# Nanobody recognition of a BrnT family toxin

This site on a bacterial BrnT family toxin posed a mixed chemical problem: hydrophobic side chains lay among acidic ones, beside a loop and strand with exposed backbone. A binder had to cover the greasy surface without stranding the polar groups.

Target sequence: MPSDIVCTVQENYVEHYSLGMEFEWDETKAATNQKKHGVSFEEAKTVFDNPLALIFDDEEHSVDEHREIIIGHSRNNRLLLVSYTERPNAIRIISARLATRREREDYEQNAF

Starting nanobody: EVQLVESGGGLVQAGGSLRLSCVASGITSGLKGMAWYRQPPGNERDWVATILFRMIHYADSVKGRFTVSRDNAKNTLYLQMNSLEPEDTATYYCWDKVRRIWGQGTLVTVSS

Numbering is sequential along each chain rather than by an antibody scheme. All structures and outcomes here came from a computational model and are plausible but untested predictions.

## 1. M55K + K97Q

In the starting binder, CDR2 Met55 rested against target Met21, while CDR3 Lys97 hydrogen-bonded to the backbone of target Pro51 and Ala53. The M55K + K97Q variant was thought to be better able to bind, and became the current lead.

Lys55 kept the Met21 contact and added a salt bridge to target Asp49. Gln97 preserved the hydrogen bonds and paired its own backbone with that of target Ile55. Either gain could have offset the loss of binder Arg99's salt bridge to target Asp57.

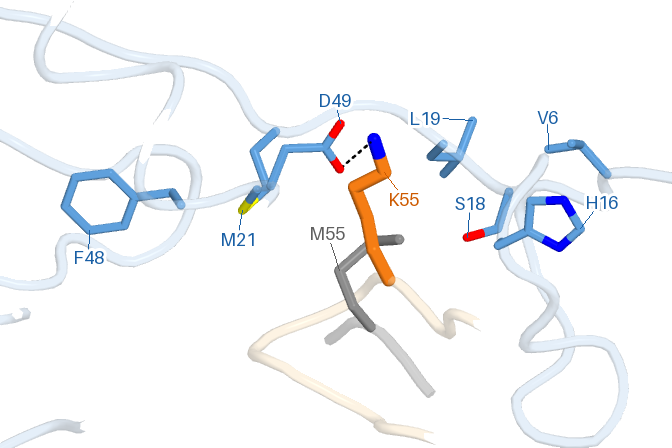
M55K near target Met21 and Asp49, with the old side chain gray, the new one orange and target residues blue. Throughout, dashed lines are the polar contacts of just the one model drawn; only those that persist from model to model count as bonds in the text.

## 2. R54L + Q97F

Binder Arg54, in CDR2, only grazed target Ser18 and Leu19, whereas Gln97 bonded to the target backbone. Carrying R54L + Q97F, the binder was expected to attach far less firmly than the current lead.

No reliable bound structure emerged. Phenylalanine's side chain cannot hydrogen-bond as glutamine's does, making Q97F a plausible culprit, though the substitutions were not separated.

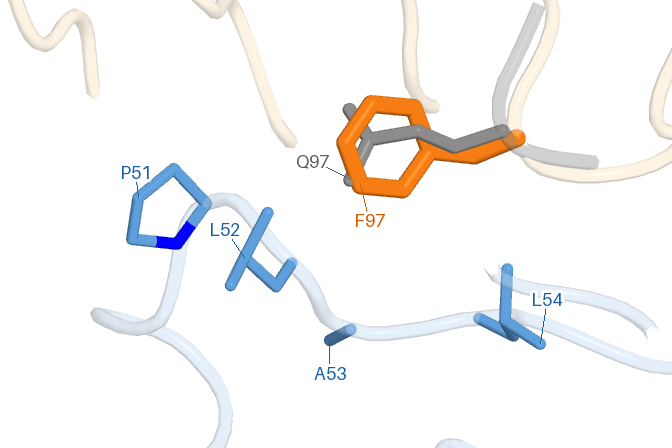
Q97F beside target Pro51, Leu52, Ala53 and Leu54.

## 3. R54D

This substitution reversed the charge of binder Arg54, at the fringe of the interface by target Ser18 and Leu19. The model suggested that R54D raised affinity, and it was carried forward.

Asp54 merely brushed target Ser18 and Met21, and binder Ile56 lost contact with target Val14. These contacts did not explain the gain.

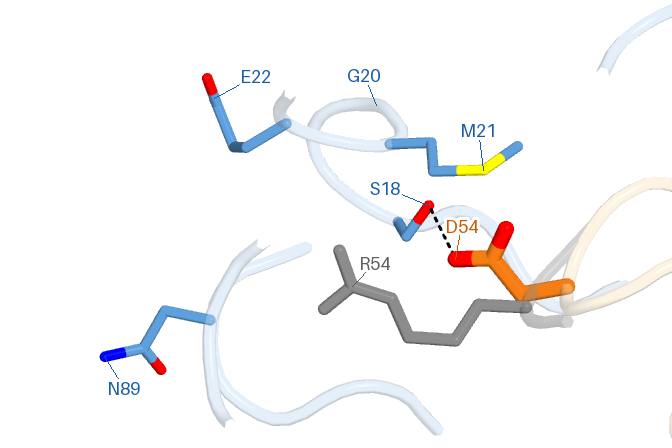
R54D near target Ser18, Met21 and Glu22.

## 4. L52R + F53K

In CDR2, binder Leu52 lightly touched target Phe48, Asn50, Ala53 and Ile55, while Phe53 nestled among target Met21, Phe48, Ile55, Tyr84, Glu86 and Ile91. In the simulation, L52R + F53K appeared to compromise binding severely.

The model found no convincing placement. Burying positive charges in a largely hydrophobic pocket probably cost more than target Glu86 could repay.

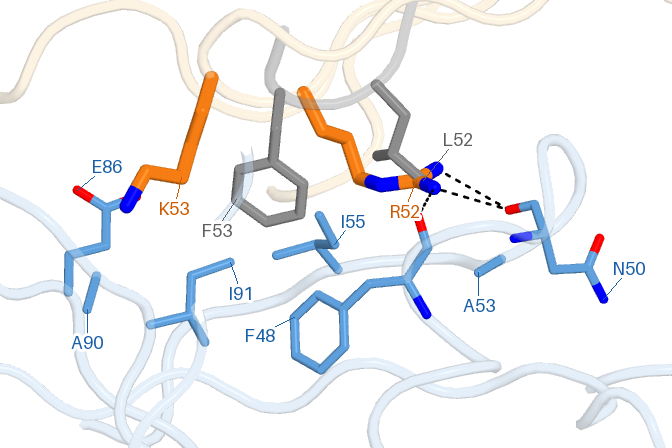
L52R + F53K among target Phe48, Ile55, Glu86 and Ile91.

## 5. G33A + I56L

Neither binder Gly33 in CDR1 nor Ile56 in CDR2 touched the target consistently. The G33A + I56L variant was predicted to outperform the current lead and replaced it, keeping the earlier M55K + K97Q + R54D.

Ala33 just reached target Ile55, Leu56 made no lasting contact, and binder Leu52 settled against target Phe48. Alanine restricts a backbone more than glycine and may have steadied the loops, but neither substitution could be credited individually.

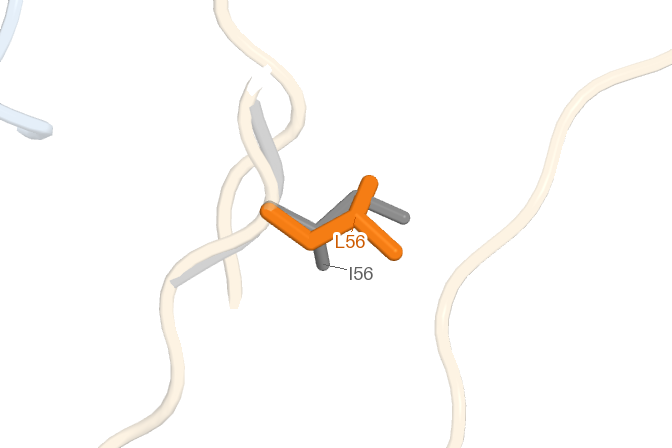
I56L, with no target residue near enough to be drawn.

## 6. Q97I

Binder Gln97 lay against target Leu54 and hydrogen-bonded to the backbone of target Pro51, Ala53 and Ile55. With Q97I in place, predicted binding was much weaker than for the current lead.

Ile97 touched target Leu54 and Ile55 but formed none of those bonds, and binder Trp47 and Arg100 lost contacts too. Hydrophobic packing apparently could not compensate for leaving the target's backbone without a polar partner.

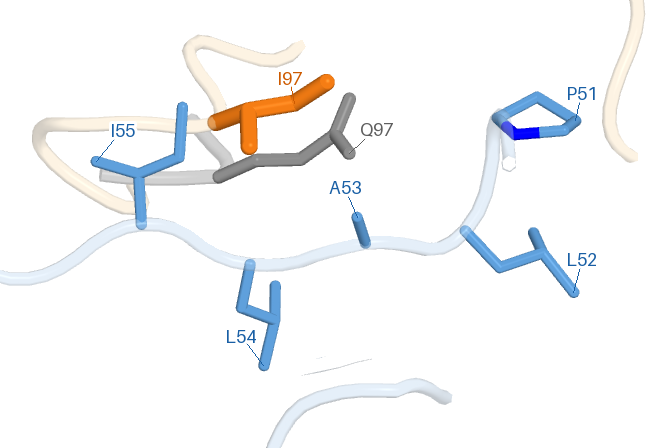
Q97I alongside the target stretch from Pro51 to Ile55.

## 7. H57F + Q97N

Binder His57, in CDR2, lay against target Asp49 and Pro51, while Gln97 bonded along the adjoining backbone. The H57F + Q97N variant was thought to be less able to bind.

Phe57 kept histidine's contacts. Asn97 bonded to target Ala53 and Ile55 but missed Pro51, as did binder Thr50's hydrogen bond in the shifted complex. The shorter amide may have lacked reach, although H57F could also have contributed.

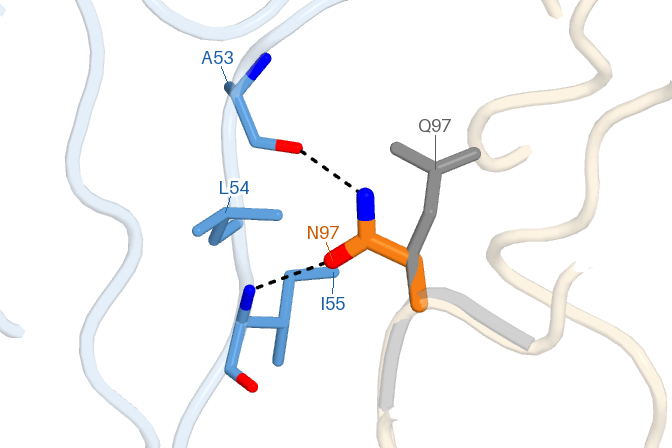
Q97N near target Ala53, Leu54 and Ile55, with the old binder laid onto the new pose.

## 8. T50Y + V98Y

Binder Thr50 in CDR2 touched target Pro51 and hydrogen-bonded to its backbone, while Val98 in CDR3 rested on target Ile55. Carrying T50Y + V98Y, the binder was expected to hold on much less firmly.

Tyr50 bonded to target Ala53 instead, and Tyr98 added hydrogen bonds to target Asp57, His66 and Glu68. However, the binder shifted: framework Trp47 left target Pro51 and Leu52, and Gln97 lost its bond to Pro51. The bulky rings probably won their new contacts at the expense of the existing fit.

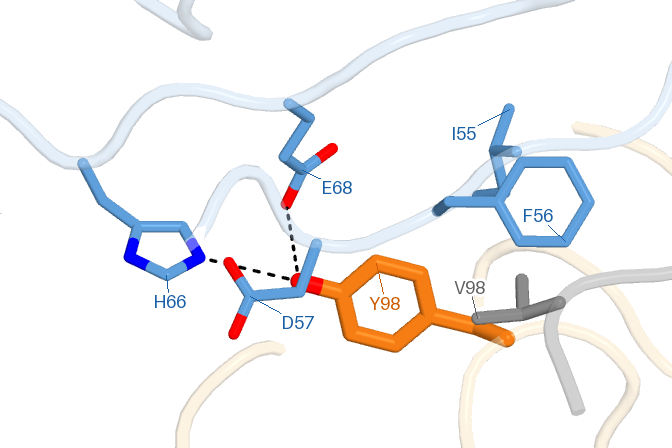
V98Y among target Ile55, Phe56, Asp57, His66 and Glu68.

## 9. F53L

Binder Phe53 filled the pocket lined by target Met21, Phe48, Ile55, Tyr84, Glu86 and Ile91. The model suggested that F53L left affinity lower than before.

Leu53 retained target Phe48, Ile55 and Tyr84 but no longer reached the others. Leucine suited the hydrophobic setting, yet was probably too small to fill it.

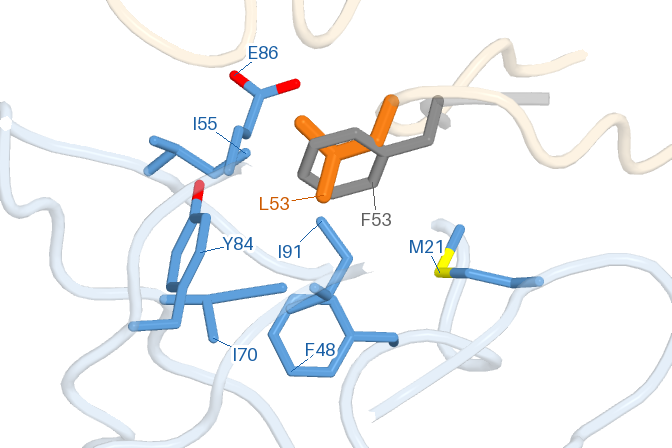
F53L among target Met21, Phe48, Ile55, Tyr84 and Ile91.

## 10. F53L + R100F

The same pocket substitution was paired with one at binder Arg100 in CDR3, which lay on target Leu54 and Phe56 and hydrogen-bonded to the Ile55 backbone. Computationally, F53L + R100F appeared to weaken binding greatly.

Leu53 again reached only part of the pocket. Phe100 kept arginine's packing and added target Asn110, but lost the hydrogen bond. The binder shifted, also breaking Thr50's bond to target Pro51 and Gln97's to target Ile55. Since F53L alone cost less, R100F probably added to the damage.

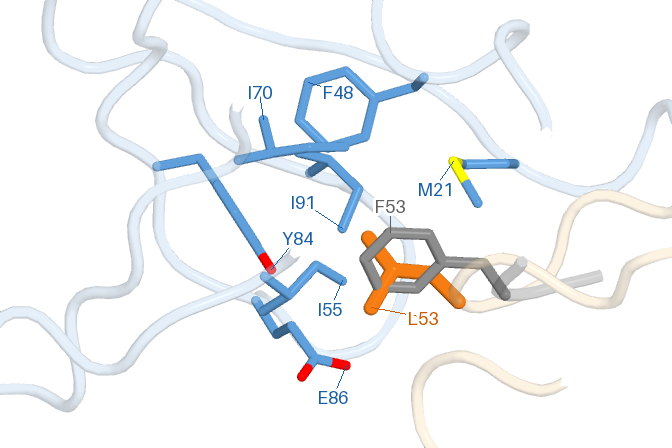
F53L near target Phe48, Ile55, Ile70 and Tyr84.

## 11. Q97N

Here binder Gln97, with its bonds to target Pro51, Ala53 and Ile55, was shortened by a methylene with no other change. The Q97N variant was predicted to perform worse than the current lead.

As in design 7, the binder shifted, and both position 97 and Thr50 lost their bonds to target Pro51. A new bond from binder Asp54 to the target Met21 backbone did not make up for this. Side-chain length seemed to matter as well as polarity.

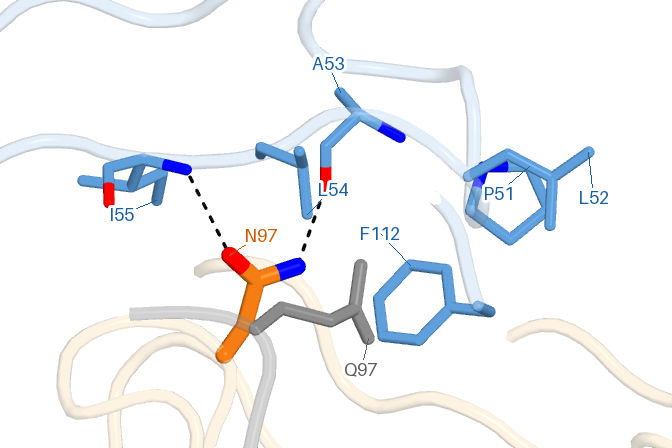
Q97N beside target Pro51, Ala53, Leu54 and Ile55.

## 12. R100H

Binder Arg100 covered target Leu54 and Phe56 while bonding to the Ile55 backbone. With R100H in place, modelled binding was about the same, and the current lead kept its arginine.

His100 reproduced both the packing and the hydrogen bond. Because histidine is mostly neutral, those interactions probably mattered more than a positive charge.

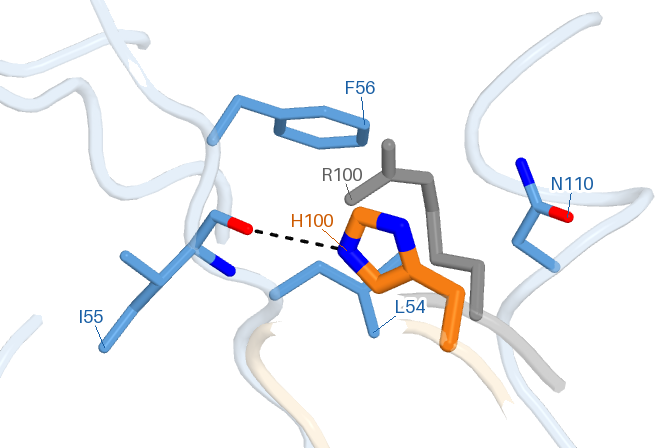
R100H next to target Leu54, Ile55, Phe56 and Asn110.

## 13. F53N

This design put a small amide in place of binder Phe53, whose ring sat in the pocket around target Phe48, Ile55 and Tyr84. The F53N variant was thought to be far less able to bind.

No dependable complex was obtained. Asparagine probably underfilled the pocket, as leucine had, with the further cost of burying a polar group.

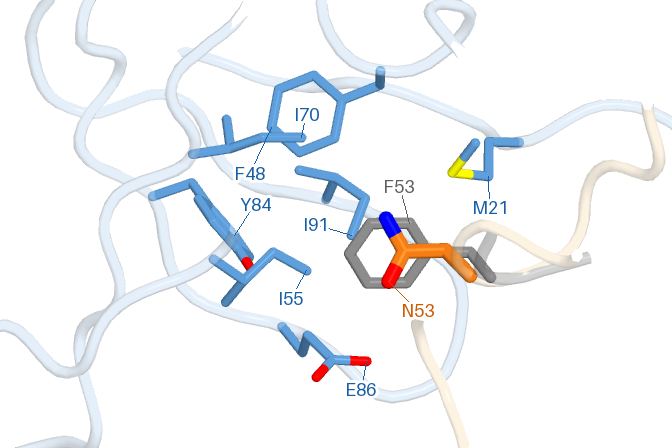
F53N, laid onto the earlier design's pose, among target Met21, Phe48, Ile55 and Tyr84.

## 14. L52W + R100Y

Binder Leu52 rested on target Phe48, and Arg100 lay along the target strand from Leu54 to Phe56. Carrying L52W + R100Y, the binder was expected to attach much less firmly.

The model could not settle on a bound arrangement. Tryptophan may have crowded the pocket's edge, or tyrosine may have failed to replace arginine's backbone bond.

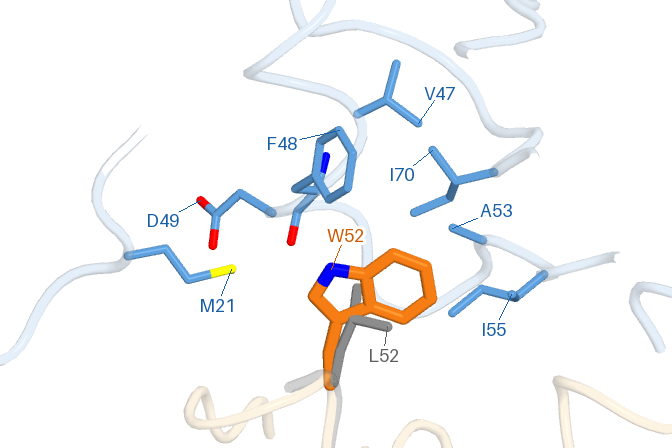
L52W, laid onto the earlier design's pose, near target Phe48, Ala53 and Ile55.

## 15. L52Y + R100A

The same binder residues were changed again: Leu52, on target Phe48, and Arg100, on target Leu54 to Phe56. The model suggested that L52Y + R100A lowered affinity sharply.

The bound geometry was again uncertain. Alanine was probably too short to cover the strand, and tyrosine possibly too large for leucine's place. Position 52 was never varied alone, so its share remained unclear.

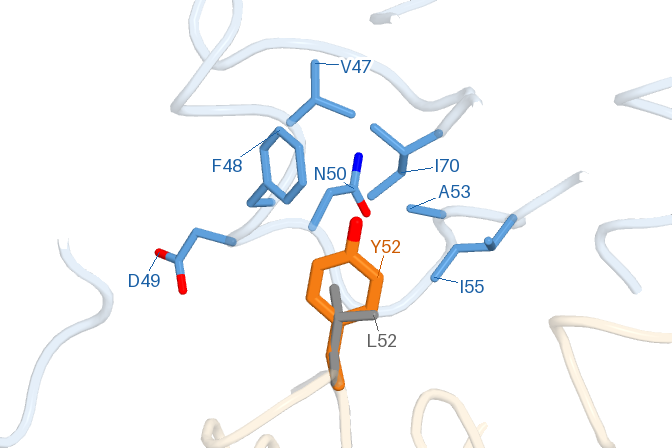
L52Y, laid onto the earlier design's pose, near target Phe48, Asn50 and Ile55.

## 16. K55A + H57Y

Binder Lys55 touched target Met21 and formed a salt bridge with Asp49, while His57 lay on target Asp49 and Pro51. In the simulation, K55A + H57Y appeared to compromise binding.

Tyr57 kept the packing and gained a hydrogen bond to target Asp49, but Ala55 only skimmed Met21. The new bond probably could not repay the lost salt bridge and packing, though neither substitution was tested alone.

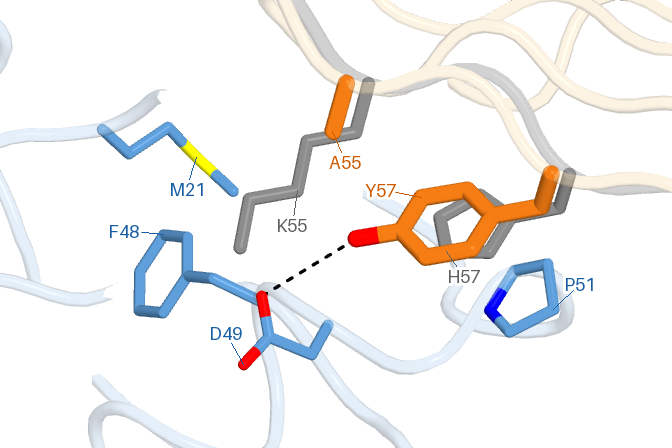
K55A + H57Y beside target Met21, Asp49 and Pro51.

## What the predictions favored

The best overall was design 5, carrying G33A + R54D + M55K + I56L + K97Q. It was predicted to bind far better than the starting nanobody, with a confidently modelled interface.

Final sequence: EVQLVESGGGLVQAGGSLRLSCVASGITSGLKAMAWYRQPPGNERDWVATILFDKLHYADSVKGRFTVSRDNAKNTLYLQMNSLEPEDTATYYCWDQVRRIWGQGTLVTVSS

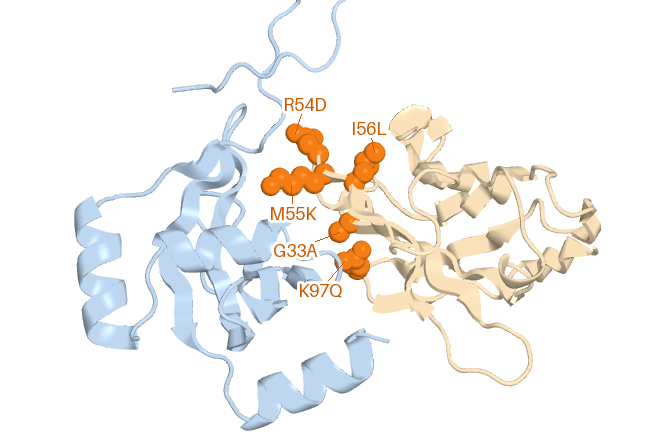
The final complex, with the target pale blue, the binder pale orange and side chains that differ from the start as orange spheres.

The predictions favored two anchors on the binder: an aromatic ring at position 53, filling the pocket around target Phe48, Ile55 and Tyr84, and a long hydrogen-bond donor at 97, where glutamine spanned the target backbone from Pro51 to Ile55. Position 100 suited arginine or histidine, which both covered target Leu54 and Phe56 and bonded to the backbone.

Around these, the best model paired binder Lys55 with target Asp49, and binder Lys32 with target Glu68 and Glu86. Binder Trp47, Thr50 and His57 enclosed target Pro51, and binder Trp95 lay on target Leu54 and Asn110. Aspartate was preferred to arginine at binder position 54, for no evident reason.

The predictions disfavored smaller or polar residues at binder position 53, and hydrophobic or shorter ones at 97. On evidence from paired substitutions only, they also argued against bulk at 50, 52 and 98, and charge at 52. Extra contacts were not favored when they came at the cost of the hydrogen bonds to the target's Pro51 backbone.